# Reading a minibinder interface, swap by swap

The target is a cytidyltransferase-like domain-containing protein from Candidatus Uhrbacteria, possibly just one domain of it.

Target sequence: MTRRVLIFGTFDGFDAGHQFVIAEAAKKGSDLVVAVARDTHVQTLKKKNPKNTQEVRAKRVSEDPHVSQVVLSDETLGTYQILDEINPDVIALGFDQDALKTDITQWMHMHNRSIPIETLSYFPE

Starting minibinder, 66 residues: MTPYERGQRYLREHPELAELADRYRERLGGNPESVVFEADKAGRPRVITSDPEARRAIEALIARLR

Predicted complex (target, then binder):
């Protein structure tokens, strides 16, 4: 079954937690698309530069064999054009992404879209 | 095969694209990671770069190569 999964993240430093998230997302479908946060968005939301540029972070994600495609997130926060471009069957979000879940849900309501959102497993410490 | 490996394969098959990417990397301070390629399972390439001029030029060449 080819099911397209979309996940979002900064993926800075690419540690064991990132690897776990990608592996768990890949269990939800064989066509895993990863949206990597843009540098300007990390600066806006976290008030700091990421450790690695968006190109470096995307490259590292693109080297994971579970991943089918890597994209940069939308240039403008809140526009979610990526949902129309990627057309995923499911969006998978971590427990720590409640703000994003709320924002995507509101966007989909306003645009008459209904893509299922599923929660990713915790990374055990 | 990873998306990155598929991207590298695409560049080997299209040396004019590799040359264009290298020219932009040089203009961007010689950092090889300033222009990154990946490709999906269908072999469709995607450039990842924060430089708008590089993105436009590279995307135009990709479109012409199709």
């Amino acid at each position: 079954m080819t099911r397209r999964v979309l996940i979002f993240g900064t993926f800075d430093g690419f540690d064991a937690g990132h690897q776990f998230v990608i592996a768990e997302a890949a269990k939800k479908g064989s066509d895993l698309v990863v949206a990597v946060a843009r540098d300007t968005h990390v600066q806006t939301l976290k008030k700091k530069n990421p450790k690695n540029t968006q190109e470096v972070r995307a490259k590292r994600v693109s080297e994971d064999p579970h991943v089918s495609q890597v994209v940069l997130s939308d240039e403008t926060l809140g526009t979610y054009q990526i949902l129309d471009e990627i057309n995923p069957d499911v969006i998978a979000l971590g427990f720590d992404q409640d703000a994003l879940k709320t924002d995507i849900t509101q966007w989909m309501h306003m645009h008459n879209r209904s893509i299922p959102i599923e929660t990713l497993s915790y990374f055990p410490e | 095969m990873t998306p990155y490996e598929r991207g590298q394969r695409y560049l080997r098959e299209h040396p004019e694209l590799a040359e264009l990417a290298d020219r932009y990397r040089e203009r961007l301070g010689g950092n090889p990671e300033s222009v990154v390629f990946e490709a999906d399972k269908a072999g469709r390439p995607r450039v990842i770069t924060s430089d708008p001029e590089a993105r436009r030029a590279i995307e135009a060449l990709i479109a012409r190569l199709r």

The site comprises a target helix carrying E55, A58, K59, S62 and E63, a loop ending at S68, and a strand from Q69 to L72. The binder meets it mainly with its first helix, two strands and nearby loops. All structures and binding changes here are computer predictions, not observations.

Every swap is in the binder, and each design is built on and compared with the best design so far.

## The first helix and surrounding contacts

Q: Design 1 makes R6I and E33D. R6, in the first helix, hydrogen-bonds to the backbone of target S68, while loop residue E33 rests against target V56 and K59. What happens?

A: The modelled interface deteriorates, and the binder has no reliable placement. Isoleucine cannot supply arginine's side-chain hydrogen bond, a possible cause, though neither swap is isolated.

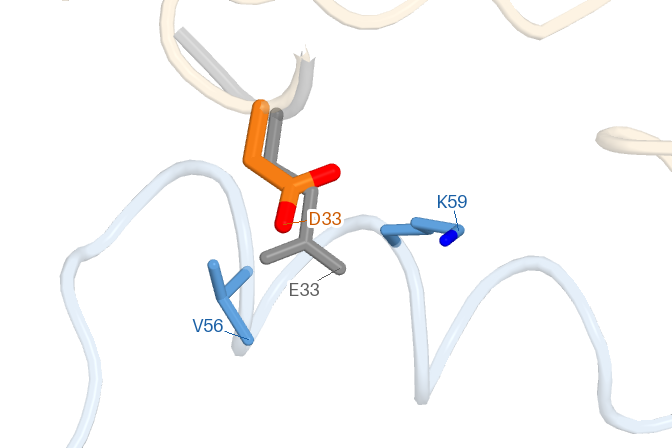
E33D beside target V56 and K59, with the old side chain gray, the new one orange and target residues blue. The close-ups each come from a single predicted structure, whose polar contacts are dashed; the text counts only contacts that most of the models share.

Q: Design 2 combines P3N, S34H and R46T. Helix residue P3 packs against target S62, V67 and S68, loop residue S34 grazes target E55, and strand residue R46 lies on target V71. How does it fare?

A: The modelled interface deteriorates, leaving the pose uncertain. Lost packing from proline or arginine's long chain could be responsible.

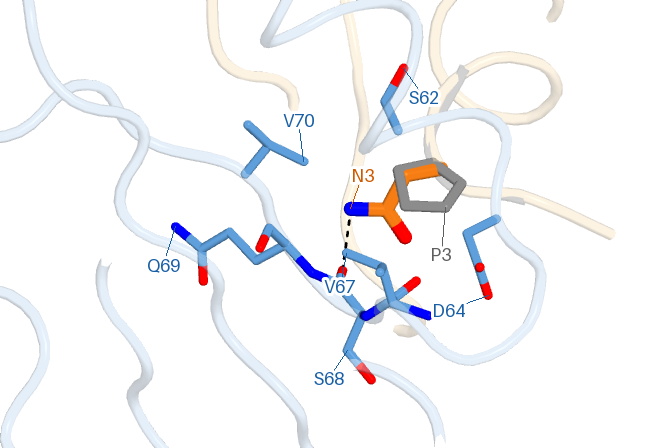
P3N near target S62, V67 and S68.

Q: Design 3 tries R6L, R46L and R55G. Besides the arginines at target S68 and V71, it replaces one in the third helix that pairs with target E75 but sits near positive target R38. What follows?

A: The modelled interface deteriorates, with no dependable pose. Losing a hydrogen bond and a salt bridge may outweigh any relief from repulsion, and glycine may loosen the helix.

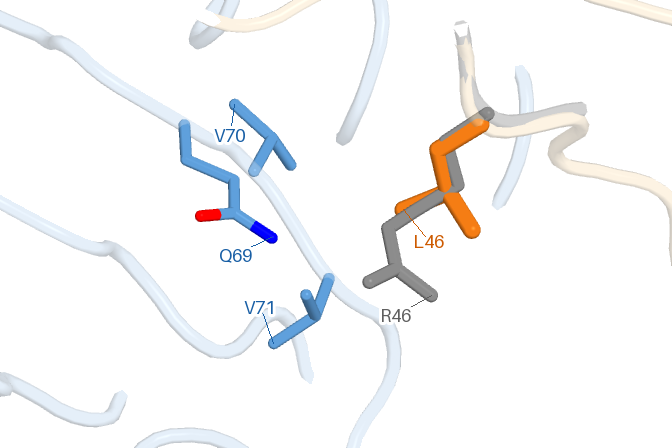
R46L beside target Q69, V70 and V71.

Q: Design 4 makes only Y4L. This first-helix tyrosine lies against target K59, S62 and E63 and shares a backbone hydrogen bond with S62. What does leucine do?

A: With this swap alone, the modelled interface deteriorates and the pose becomes doubtful. Leucine has the same backbone groups, so the broad aromatic side chain is probably what is missed.

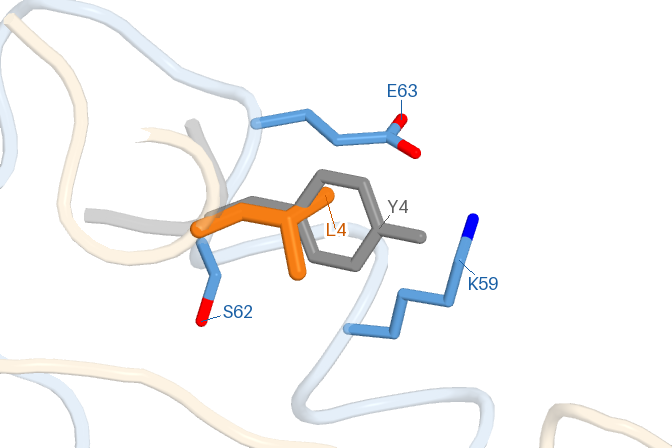
Y4L beside target K59, S62 and E63.

Q: Design 5 pairs K41E with R55L. Loop residue K41 hydrogen-bonds to target S68 and the backbone of target S30; R55 pairs with target E75. What is the result?

A: The modelled interface deteriorates, and no convincing arrangement emerges. Neither replacement keeps the positive, hydrogen-donating group those contacts presumably use.

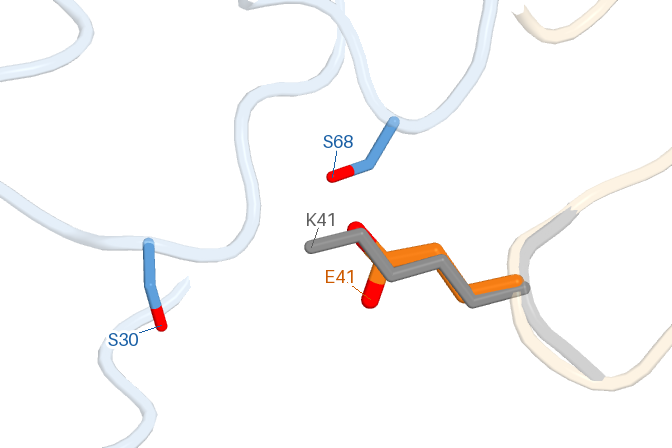
K41E, laid onto the earlier design's pose, near target S30 and S68.

Q: Design 6 has P3N, N31K and V35I. P3 touches target S62, V67 and S68, while loop residues N31 and V35 have no steady partner. How does this go?

A: The modelled interface deteriorates, again without a trustworthy pose. Suspicion falls on P3N, shared with design 2, but it is never tested alone.

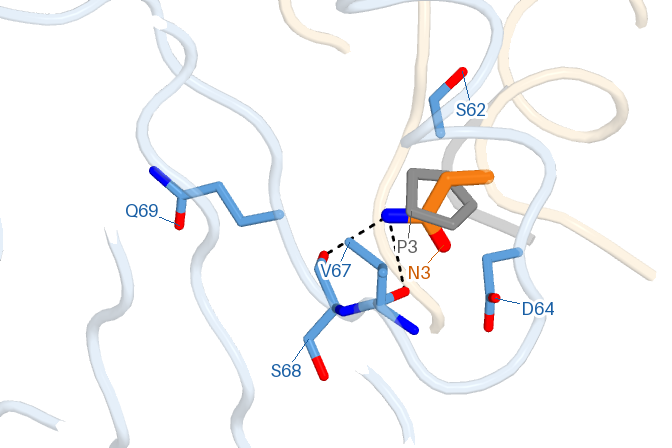
P3N near target S62, V67 and S68.

Q: Design 7 makes P3A and P45V, replacing the proline against target S62, V67 and S68 and a second-strand proline with no lasting target contact. What changes?

A: The modelled interface improves, and both swaps are carried forward. A3 packs against target S62 and forms a backbone hydrogen bond with it, plausibly through the amide hydrogen that proline lacks. V45 stays out of steady contact. Binder E38 gains a hydrogen bond to the backbone of target V70, while binder K41 loses its bond to target S30. The swaps cannot be credited separately.

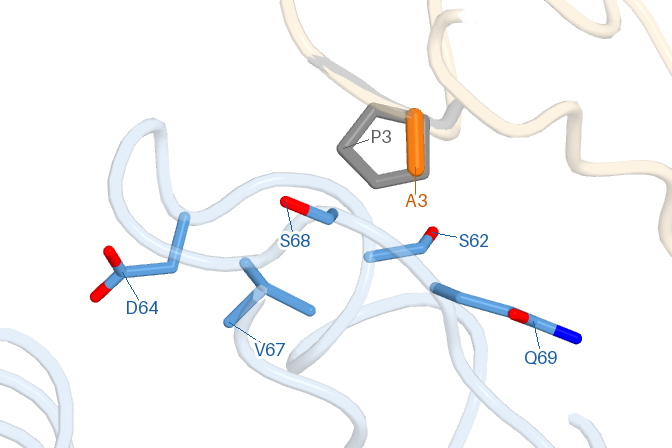
P3A near target S62, V67 and S68.

Q: Design 8 applies A3P and E38D. A3 bonds to target S62; E38, in the first strand, touches target Q69 and bonds to the V70 backbone. What is the effect?

A: The modelled interface deteriorates. Proline recovers its packing on target V67 and S68 but forfeits the S62 bond, and the shorter D38 keeps the V70 bond without packing on Q69. Either loss could matter.

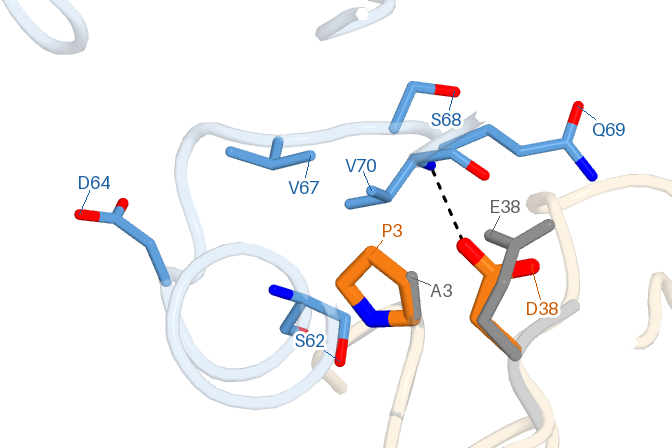
A3P and E38D near target S62, Q69 and V70.

## The first strand and its neighbours

Q: Design 9 makes V36F, enlarging a strand residue that packs against target E55 and K59. How does the site respond?

A: The modelled interface deteriorates. F36 also reaches target A58, but binder I48 loses its packing on target E55 and A58, and binder E33 loses a salt bridge to target K59. Binder K41 regains its bond to target S30, while binder R44 nears the like-charged target R4. The ring seems to crowd out its neighbours.

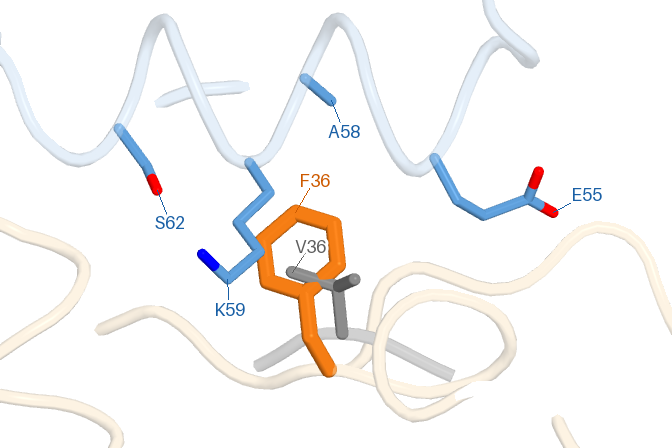
V36F beside target E55, A58 and K59.

Q: Design 10 combines A3V, R6K and R55E, at residues that bond to target S62, S68 and E75 respectively. What happens?

A: The modelled interface deteriorates sharply, and the binder cannot be placed with confidence. Valine adds bulk, lysine offers fewer hydrogen-bonding options than arginine, and glutamate would repel target E75. Any of these may contribute.

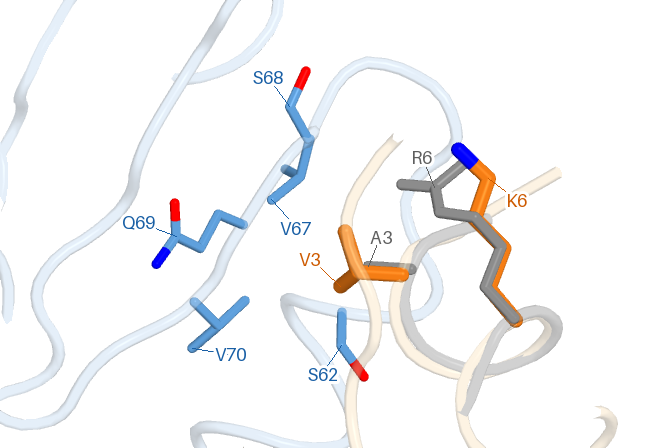
A3V and R6K, laid onto the earlier design's pose, near target S62 and S68.

Q: Design 11 tries V36L, again at the valine against target E55 and K59. What does this do?

A: The modelled interface deteriorates, with no settled pose. As with phenylalanine, the likely problem is a side chain too large for the space.

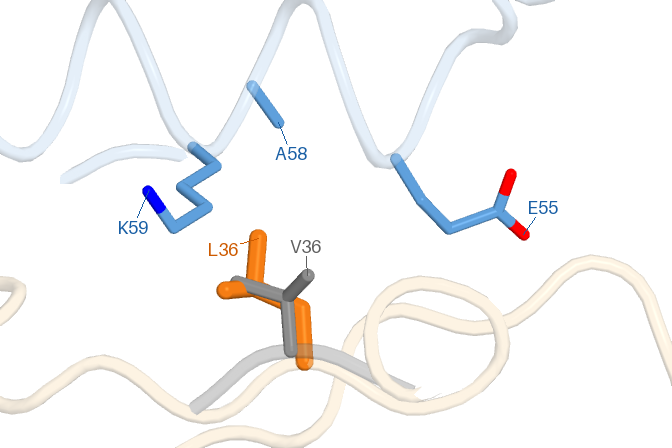
V36L beside target E55, A58 and K59.

Q: Design 12 joins R6Y and V36I, changing the hydrogen-bond partner of target S68 and the valine on target E55 and K59. How does it fare?

A: The modelled interface deteriorates, and the pose is unreliable. Isoleucine preserves valine's branching but adds a carbon, consistent with crowding, although losing R6 could equally explain the result.

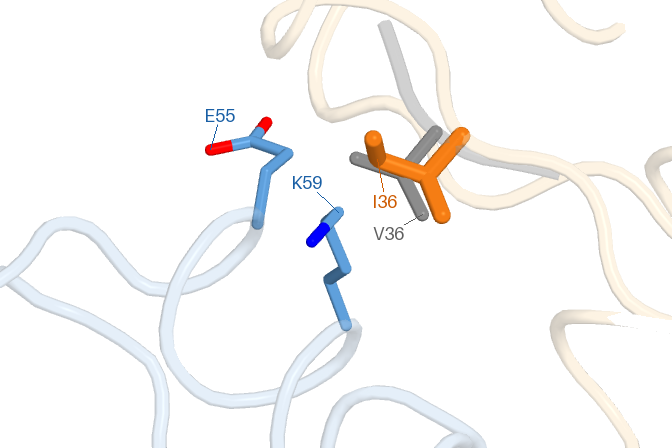
V36I beside target E55 and K59.

Q: Design 13 makes the loop swaps E33D, S34A and V35I. E33 packs on target V56 and K59 and forms a salt bridge with K59, S34 brushes target E55, and V35 has no steady partner. What follows?

A: Here the modelled interface improves, and all three swaps are kept. D33 retains the V56 contact and the salt bridge, A34 still skims E55, and I35 remains without a partner. The contacts do not explain the gain. E33D and V35I also appear in designs 1 and 6, so their effect should not be judged from those combinations.

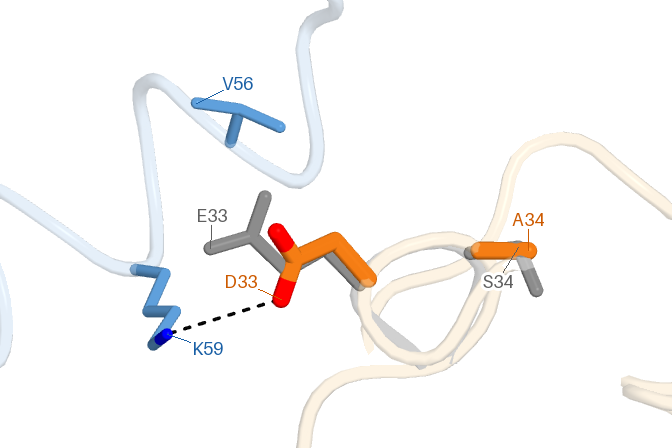
E33D and S34A near target V56 and K59.

Q: Design 14 makes E38V, replacing the glutamate that touches target Q69 and bonds to the backbone of target V70. What is the outcome?

A: The modelled interface improves greatly, and V38 is carried forward. It packs against target S62. Binder D40 now touches target Q69, binder R44 makes a backbone hydrogen bond to Q69, and binder R46 forms a salt bridge with target E85, while binder T2 leaves target P65. A compact, uncharged, strand-favoring residue may let both strands settle better than either acid does.

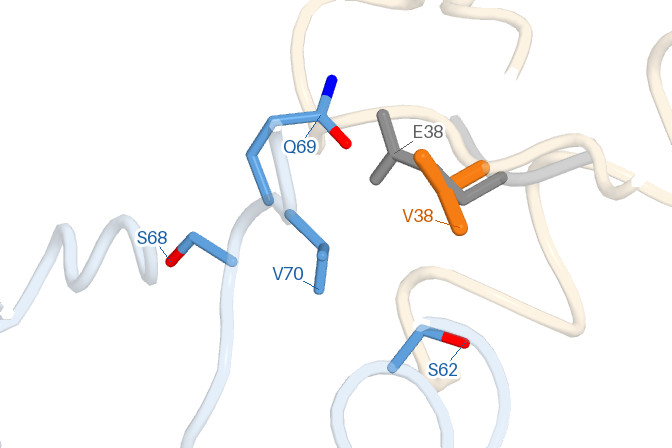
E38V near target S62, Q69 and V70.

## The second strand and the N-terminus

Q: Design 15 makes R44P at the second-strand residue whose backbone bonds to target Q69. What does proline do here?

A: The modelled interface deteriorates. P44 holds no steady target contact, probably because proline cannot donate a backbone hydrogen bond and restricts the strand's shape.

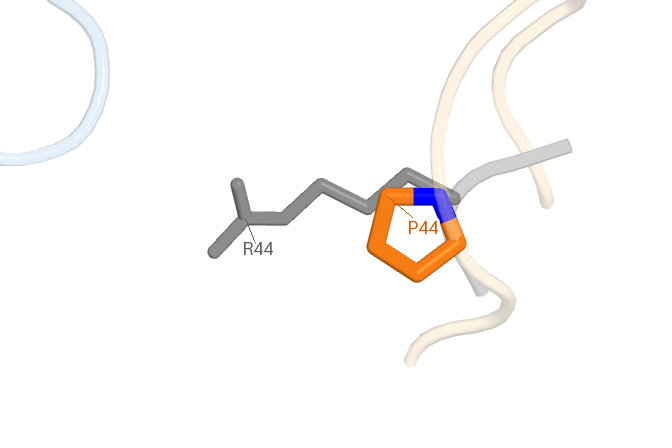
R44P, with no target residue close enough to be drawn.

Q: Design 16 combines T2D, A34G and R44K. N-terminal T2 touches target E63, A34 grazes target E55, and R44 bonds to target Q69. What is the effect?

A: The modelled interface deteriorates, although all three contacts persist and so offer no explanation. Aspartate beside negative E63, or glycine's flexibility, might be the cost.

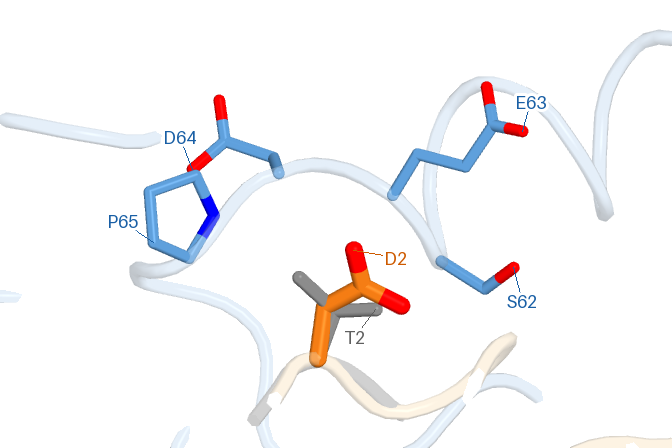
T2D near target E63 and P65.

## What this target wants

The best overall is design 14, carrying P3A, E33D, S34A, V35I, E38V and P45V. Its modelled interface is confidently placed and much improved over the start.

Its sequence: MTAYERGQRYLREHPELAELADRYRERLGGNPDAIVFVADKAGRVRVITSDPEARRAIEALIARLR

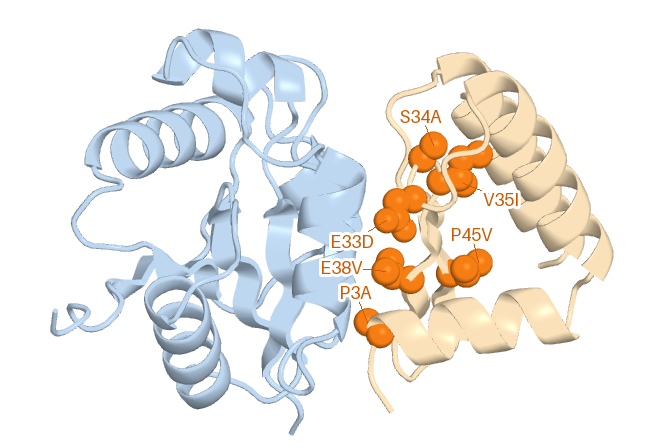
The final complex, with the target pale blue, the binder pale orange and side chains that differ from the start as orange spheres.

Along the target helix, the predictions favor an aromatic Y4 over target K59, S62 and E63, and compact valines at binder positions 36 and 38. Single swaps support all three. Small A3 allows a backbone bond to target S62, and acidic D33 pairs with target K59. Binder I48 packs among target E55, A58, V70 and L72, and binder S50 hydrogen-bonds to E55, though neither is varied.

Along the target loop and strand, they favor a backbone at binder position 44 that can bond to target Q69, arginine at 46 reaching target E85, and arginine at 6 bonding to target S68. These arginines are only ever replaced alongside other swaps, so that evidence is weaker.

The predictions disfavor leucine at binder position 4, extra bulk at 36, an acid at 38 and proline at 44, and probably at 3 too.